Designing a nanobody against a Planctomycetota protein

An arginine in a loop of the target marked this site, offering both a backbone hydrogen bond and a packing surface to a tyrosine of the starting nanobody. The target was a beta-galactosidase C-terminal domain-containing protein from Planctomycetota, possibly represented here by a single domain.

Target sequence: MIEEGTWAWLEIGESDLFAGPLPESVACSAFANRELYLVLANYGQAPASVETSGKYVPVAEPSAAGATRWDLEARSLRILRRCDV

Starting nanobody: QVQLVESGGGLVQAGGSLKVSCAASGRPLSNYVVAWFRQAPGKEREFVSGITRKGRTKYADSVKGRFTISRDNTKNTVSLQMDSLKPEDTAVYYCAAALIVPGGEFRESYFAYWGQGTQVTVSS

Folding the sequences together gives this model.
Amino acid sequence: MIEEGTWAWLEIGESDLFAGPLPESVACSAFANRELYLVLANYGQAPASVETSGKYVPVAEPSAAGATRWDLEARSLRILRRCDV
Amino acid sequence: QVQLVESGGGLVQAGGSLKVSCAASGRPLSNYVVAWFRQAPGKEREFVSGITRKGRTKYADSVKGRFTISRDNTKNTVSLQMDSLKPEDTAVYYCAAALIVPGGEFRESYFAYWGQGTQVTVSS
């Protein structure tokens, strides 16, 4: 059922979803049901990069090859779906 | 997606031991938080024990010190060793999997994948 999962806010100190600490200007929200989605937001004035522990694809490009490195433009947002589970 | 099958349930006398196992297919369990829940007749399903992807474990107070959860990623299984069993442990035991458990809380609603359950009966 669709209610078998829930939206969750990522608590930075308890997350194993990233290879290291997120840049200060970047925040993550997570939603997990049968799939895992990350919403990565860069509120900074400069670009930032994030390394995820697993492979994701942008929801806008579902056929893309999975990646672990994600570049975020200043004042931008990306929505990613975990693809190696 | 991941598919879960429990095994190892049965009838055991009070004070005895039993091990239930959860085998997964389709995906590696190493990517999932896994938990055991149980439901006795006429009661709501309750959390028993859980294990995170990094191996951190949690137990309901009623089973602490008697039950041990373990993960074997090479066999793609999670097991629950149940010692010093009591009649009140009688229930259907369910294995469940989730991709994340926010705040380390093993709420039933976080788990999207469930096995069919295995019956454990403890006689006096």

All structures and binding effects described here came from computation, not measurement. Numbering runs sequentially along each chain rather than by an antibody scheme.

At the start, the binder's CDR1 touched the target's last residue, V85, its CDR2 met target D16, and its CDR3 covered a patch including target L17, A32, R34 and L36. Every replacement was made in the binder, on the best design so far, called the template.

1. The first mutant changed Y to S at position 113 in CDR3, where the tyrosine lay against target R34 and hydrogen-bonded to its backbone. The replacement was predicted to impair binding. The binder could not be placed reliably, so the loss of the ring's packing was only a possible cause.

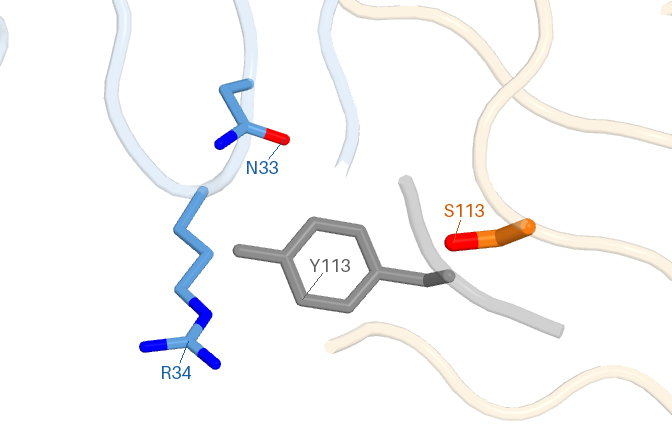
Y to S at position 113 near target N33 and R34, with the old side chain gray, the new one orange and target residues blue. Here and below, any dashes link polar atoms that lie close in one sampled model; the text goes by what most predictions agree on, which may be fewer bonds.

2. L to W at position 99 enlarged a CDR3 residue that touched target E35 and L36. This was expected to enhance affinity, and the mutant became the template. W99 kept both contacts, added target A32 and R82, and hydrogen-bonded to the backbone of target R34, while binder I100 reached target A30. The indole probably suited the site by combining a broad surface with a hydrogen-bond donor.

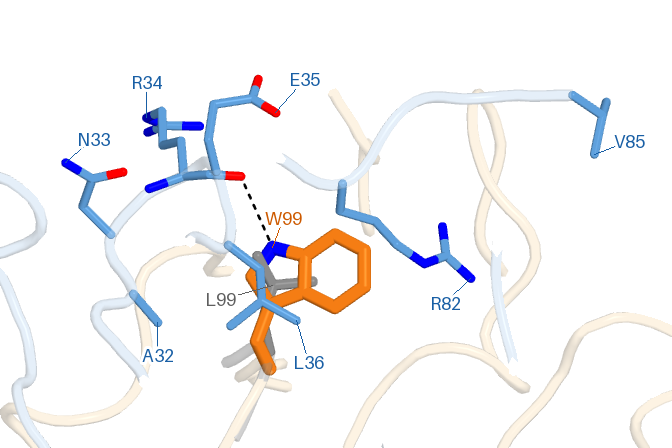
L to W at position 99, with target A32, R34, E35, L36 and R82.

3. I to A at position 100 shortened a CDR3 side chain that rested on target T6, A30 and A32. The mutant underperformed badly in silico. A100 only grazed target L10, and binder Q1 lost a hydrogen bond to target R34. In this template, a methyl group apparently could not make up for the isoleucine's nonpolar packing.

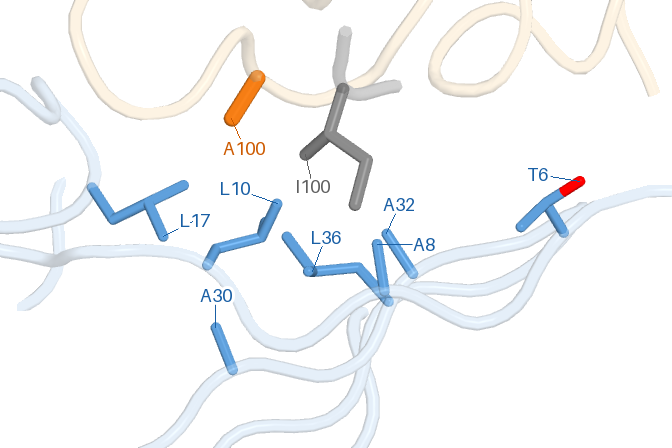
I to A at position 100, with target T6, L10, A30 and A32.

4. W to S at position 99 removed the indole lodged among target A32, E35, L36 and R82. The change was predicted to be strongly deleterious. No dependable binding arrangement emerged, plausibly because a small polar side chain could not span those residues.

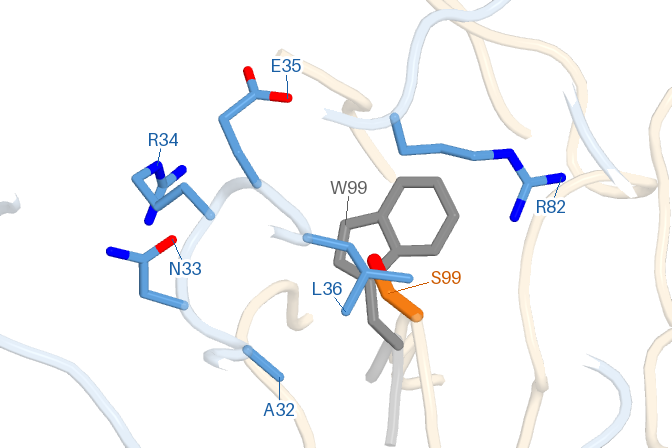
W to S at position 99, with target A32, E35, L36 and R82.

5. Two replacements came together: R to Y at position 27 in CDR1, and W to R at position 99. Binder R27 had formed salt bridges with target E35 and D84, while W99 had touched target A32, E35, L36 and R82. The pair was expected to reduce affinity sharply. The binder's placement became uncertain. Losing the salt bridges or bringing a positive charge near target R82 might have hurt, but the two effects could not be separated.

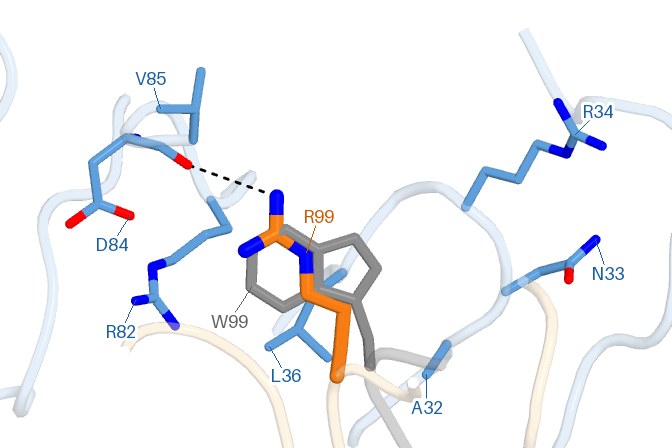
W to R at position 99, with target A32, L36, R82 and D84.

6. A to G at position 112 deleted a CDR3 methyl group that sat against target N33 and R34. This mutant underperformed the template in silico. The glycine backbone hydrogen-bonded to target R34, but binder Q1 lost its own bond to that residue. Reduced packing and a more flexible loop may have outweighed the new interaction.

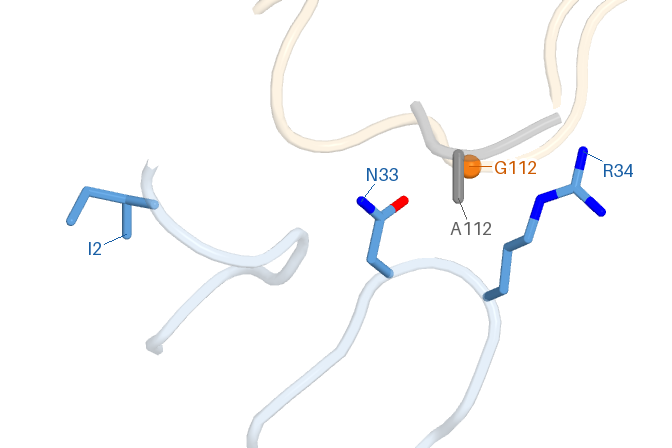
A to G at position 112, with target I2, N33 and R34.

7. I to P at position 100 altered the residue covering target T6, A30 and A32. It was predicted to impair binding severely, and the complex could not be modelled with confidence. Proline restricts the backbone and lacks an amide hydrogen, so it may have distorted CDR3.

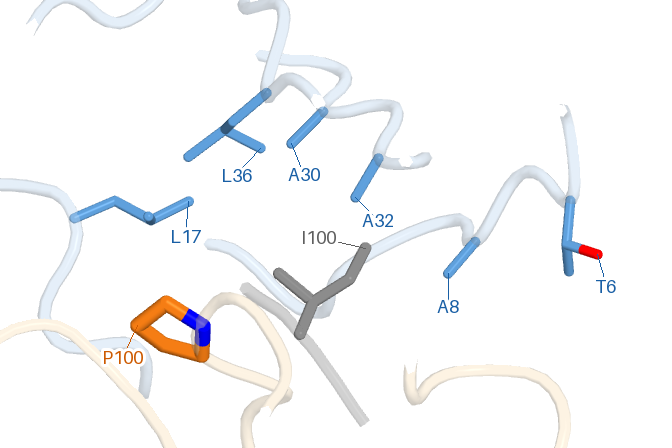
I to P at position 100, with target T6, A30 and A32.

8. W to A at position 99 left a methyl group where the tryptophan had bonded to the backbone of target R34 and leaned on target L36 and R82. The mutant greatly underperformed in silico and gave no trustworthy placement. Since nonpolar alanine fared like serine, the missing ring seemed a better explanation than polarity.

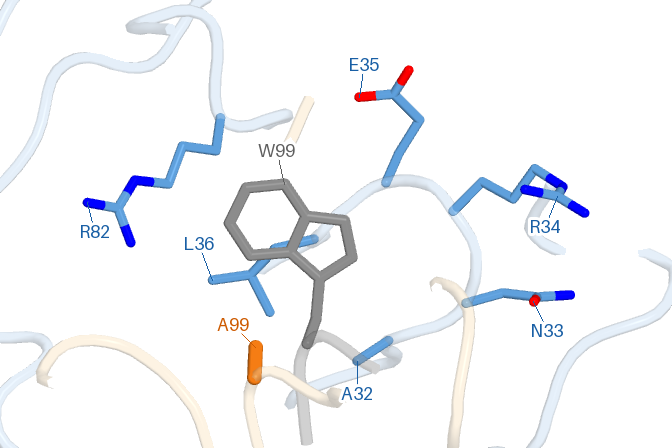
W to A at position 99, with target R34, L36 and R82.

9. R to M at position 53 took the charge from a CDR2 residue that contacted target D16 and formed a salt bridge with it. The replacement was predicted to be neutral and was not kept. M53 still touched target D16, and the backbone of binder K54 gained a hydrogen bond to it, although binder Q1 lost its bond to target R34. The salt bridge appeared dispensable or easily compensated.

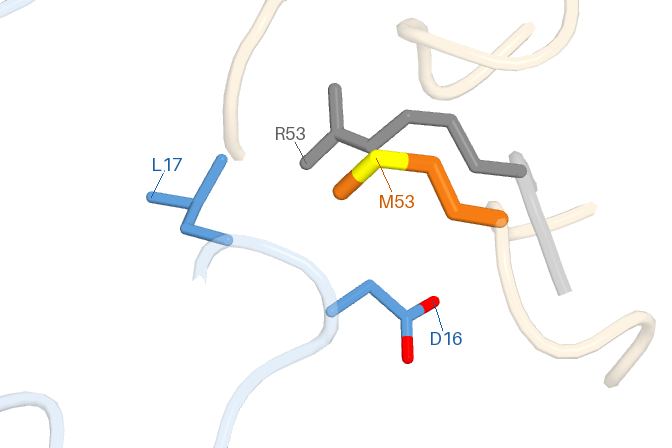
R to M at position 53, with target D16 and L17.

10. P to L at position 102 changed a CDR3 residue lying on target T6 and A8. It was expected to reduce affinity. Leucine kept both contacts and binder N31 gained a hydrogen bond to target D84, but binder I100 left target A30. The rigid proline had perhaps helped to hold the loop in shape.

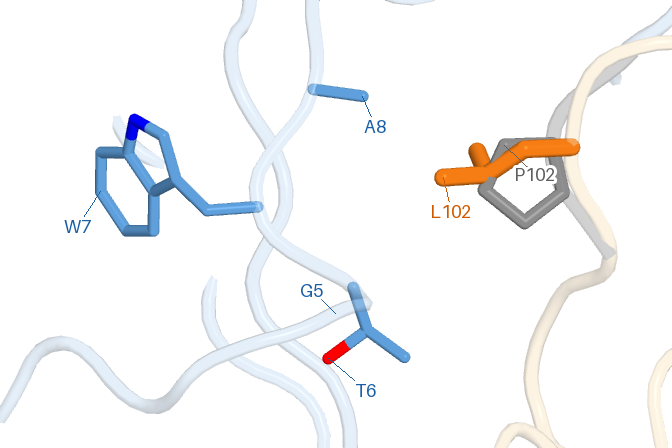
P to L at position 102, with target G5, T6, W7 and A8.

11. R to S at position 53 was combined with W to L at position 99. The arginine had paired with target D16, and the tryptophan had spanned target A32, E35, L36 and R82. Together they were predicted to be highly deleterious. The binder shifted, leaving S53 scarcely in reach of target D16 and L99 against target L36 and V85. CDR1 gained contacts with target V85, but binder R27 lost its salt bridges. The earlier single mutants pointed to the missing tryptophan, though the serine may have contributed.

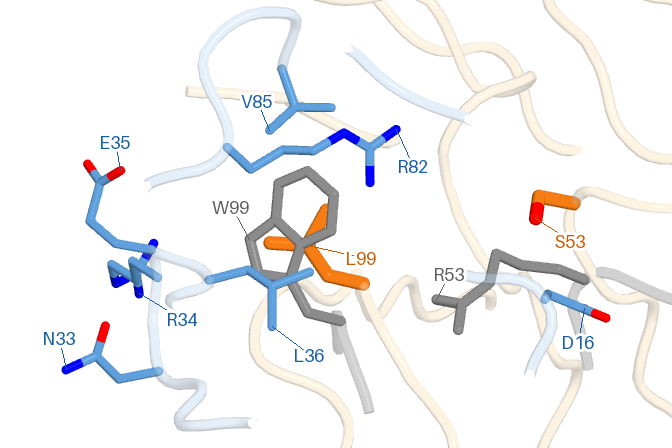
R to S at position 53 and W to L at position 99, with target D16, L36, R82 and V85.

12. F to N at position 111 changed a CDR3 residue with no lasting target contact. The mutant performed about as well as the template in silico and was set aside. Asparagine likewise made no consistent contact, which probably explained the tolerance, although binder A112 stopped touching target R34.

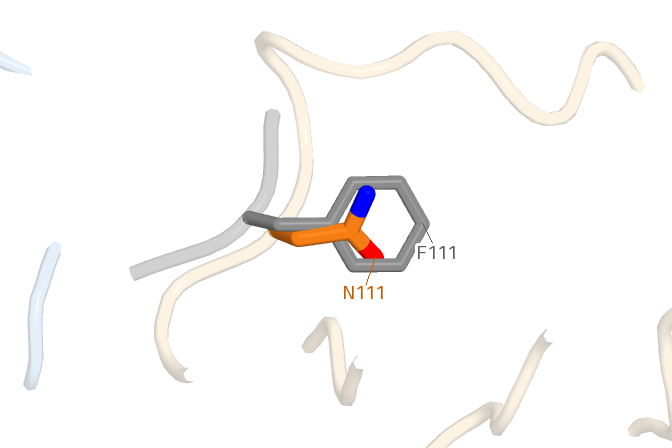
F to N at position 111, with no target residue close enough to be drawn.

13. W to Y at position 99 exchanged one aromatic residue for another beside target A32, E35, L36 and R82. This was predicted to impair binding. Tyrosine kept only target E35 and L36 and made no bond to the backbone of target R34. Binder Q1, R27 and I100 also lost interactions. The smaller ring seemed only a partial substitute for the indole.

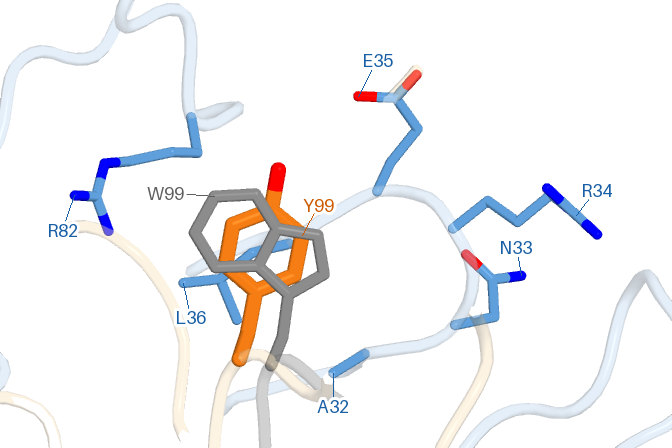
W to Y at position 99, with target A32, R34, E35, L36 and R82.

14. Y to K at position 113 replaced the tyrosine that rested on target R34 and bonded to its backbone. The lysine was expected to reduce affinity greatly. It found no stable partner, binder Q1 and A112 lost interactions with target R34, and binder I100 left target A30. Repulsion between lysine and arginine was a plausible cause.

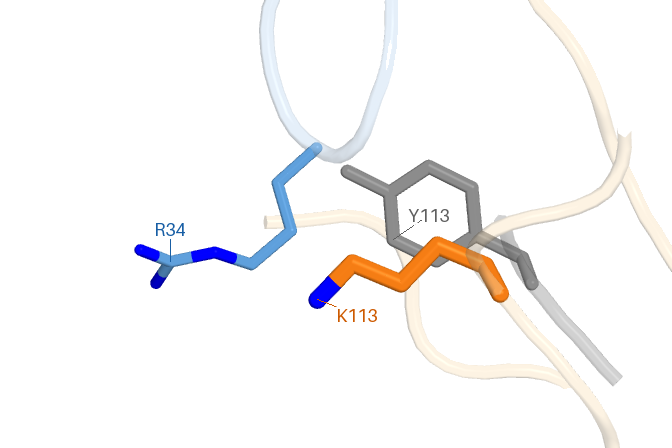
Y to K at position 113, with target R34.

15. P to V at position 28 changed a CDR1 residue that had no persistent contact with the target. The mutant outperformed in silico and became the template, now carrying V28 and W99. V28 nestled against target V85 and formed a backbone-to-backbone hydrogen bond with it. Binder R27 and N31 also engaged target V85, while the salt bridges of R27 and the hydrogen bond of binder Q1 disappeared. Valine has the amide hydrogen that proline lacks, which likely helped CDR1 pair with the end of the target chain.

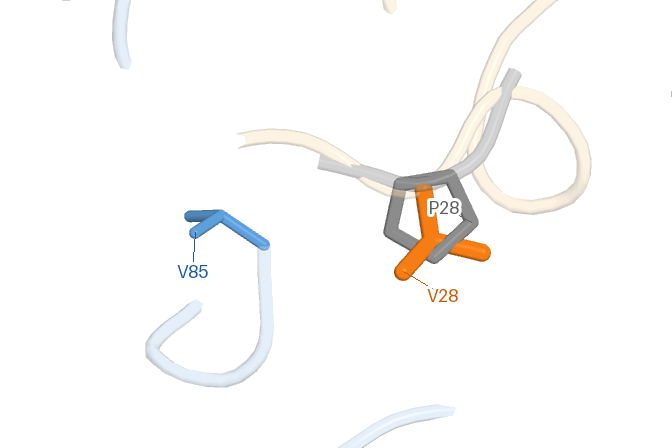
P to V at position 28, with target V85.

16. Y to V at position 113 removed the ring that still lay on target R34, along with its bond to that backbone. The replacement was predicted to be neutral, and the template kept its tyrosine. V113 only brushed target R34, so the contacts did not explain why it fared better than serine. Its nonpolar character, or the new CDR1 contacts in this template, may have cushioned the loss.

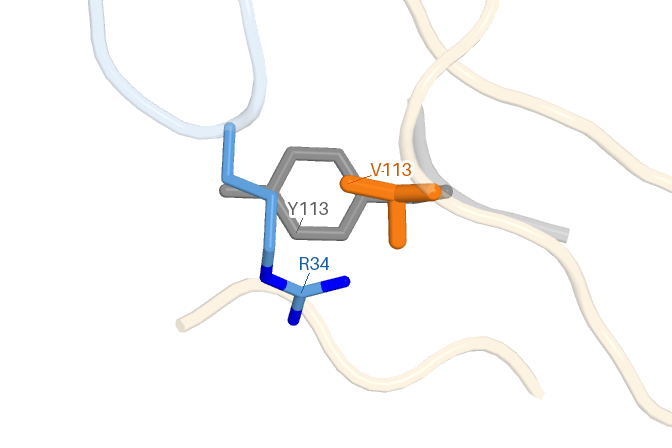
Y to V at position 113, with target R34.

17. R to T at position 53 was paired with I to A at position 100. The arginine had formed a salt bridge with target D16, and the isoleucine had touched target A30 and A32. The combination was predicted to improve binding and became the template. T53 hardly reached target D16, A100 settled against target W7 and L17, and binder W99 lost contact with target E35. Alanine had been strongly deleterious in silico on an earlier template, so its new fit may have depended on V28, T53 or both. Neither replacement could be credited alone.

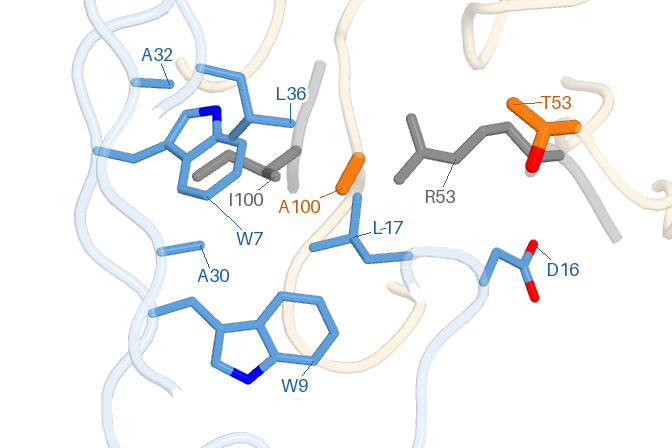
R to T at position 53 and I to A at position 100, with target W7, D16, L17, A30 and A32.

18. T to Q at position 53 came with A to F at position 100. The threonine had only skimmed target D16, and the alanine had rested on target W7 and L17. This mutant underperformed in silico. Q53 touched target D16 and bonded to it through its own backbone, while F100 spread over a patch including target L10, L17, A30 and L36. However, the binder shifted: its P102 left target W7 and W9 for T6 and A8, and its Y110 lost a backbone hydrogen bond to target W7. The bulky ring may have pushed CDR3 off that strand, though the glutamine's part was not isolated.

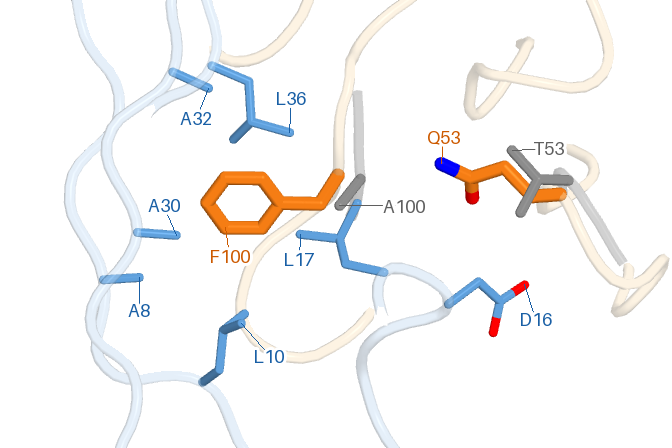
T to Q at position 53 and A to F at position 100, with target L10, D16, L17, A30 and L36.

19. V to P at position 28 restored the starting residue where valine had touched target V85 and paired with its backbone. The reversal was predicted to impair binding severely. Proline made no lasting contact, and binder N31 also lost its hydrogen bond to target V85. This supported the inference that valine helped anchor CDR1 to the target's terminus.

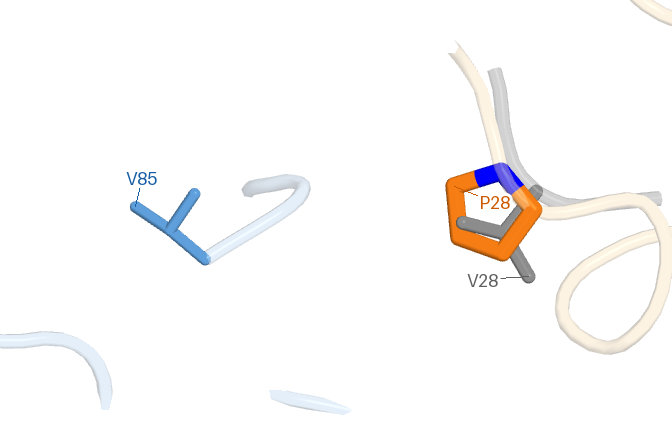
V to P at position 28, with target V85.

The best design was mutant 17, which far outperformed the starting nanobody in silico and had a confidently modelled interface. It carried P to V at position 28, R to T at position 53, L to W at position 99 and I to A at position 100.

Final nanobody: QVQLVESGGGLVQAGGSLKVSCAASGRVLSNYVVAWFRQAPGKEREFVSGITTKGRTKYADSVKGRFTISRDNTKNTVSLQMDSLKPEDTAVYYCAAAWAVPGGEFRESYFAYWGQGTQVTVSS

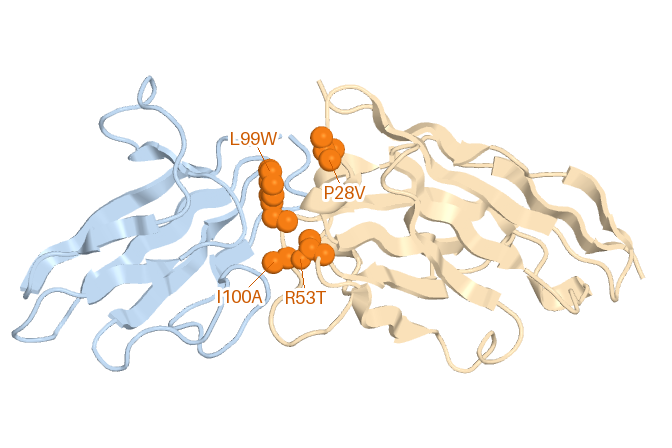
The whole final complex, with the target pale blue, the binder pale orange and side chains that differ from the start as orange spheres.

For this target, the predictions favored two main anchors. One was tryptophan at binder position 99, lying against target L36 and R82 and bonding to the backbone of target R34. The other was valine at position 28, whose backbone could pair with target V85.

With those anchors and T53 in place, the models favored a small alanine at position 100 against target W7 and L17. In that arrangement, binder P102 lay on target W7 and W9, and the backbones of binder S109 and Y110 bonded to target G5 and W7. Binder A112 and Y113 flanked target R34, although valine was tolerated at 113 in a template containing V28. Position 53 did not appear to need a charge, and binder T52 and K54 contacted target D16 in the final model.

The predictions argued against every alternative tried at position 99, proline at 28 or 100, leucine at 102, glycine at 112, and serine or lysine at 113. At position 100, the preferred size appeared to depend on the rest of the binder, and more contacts did not guarantee better predicted binding.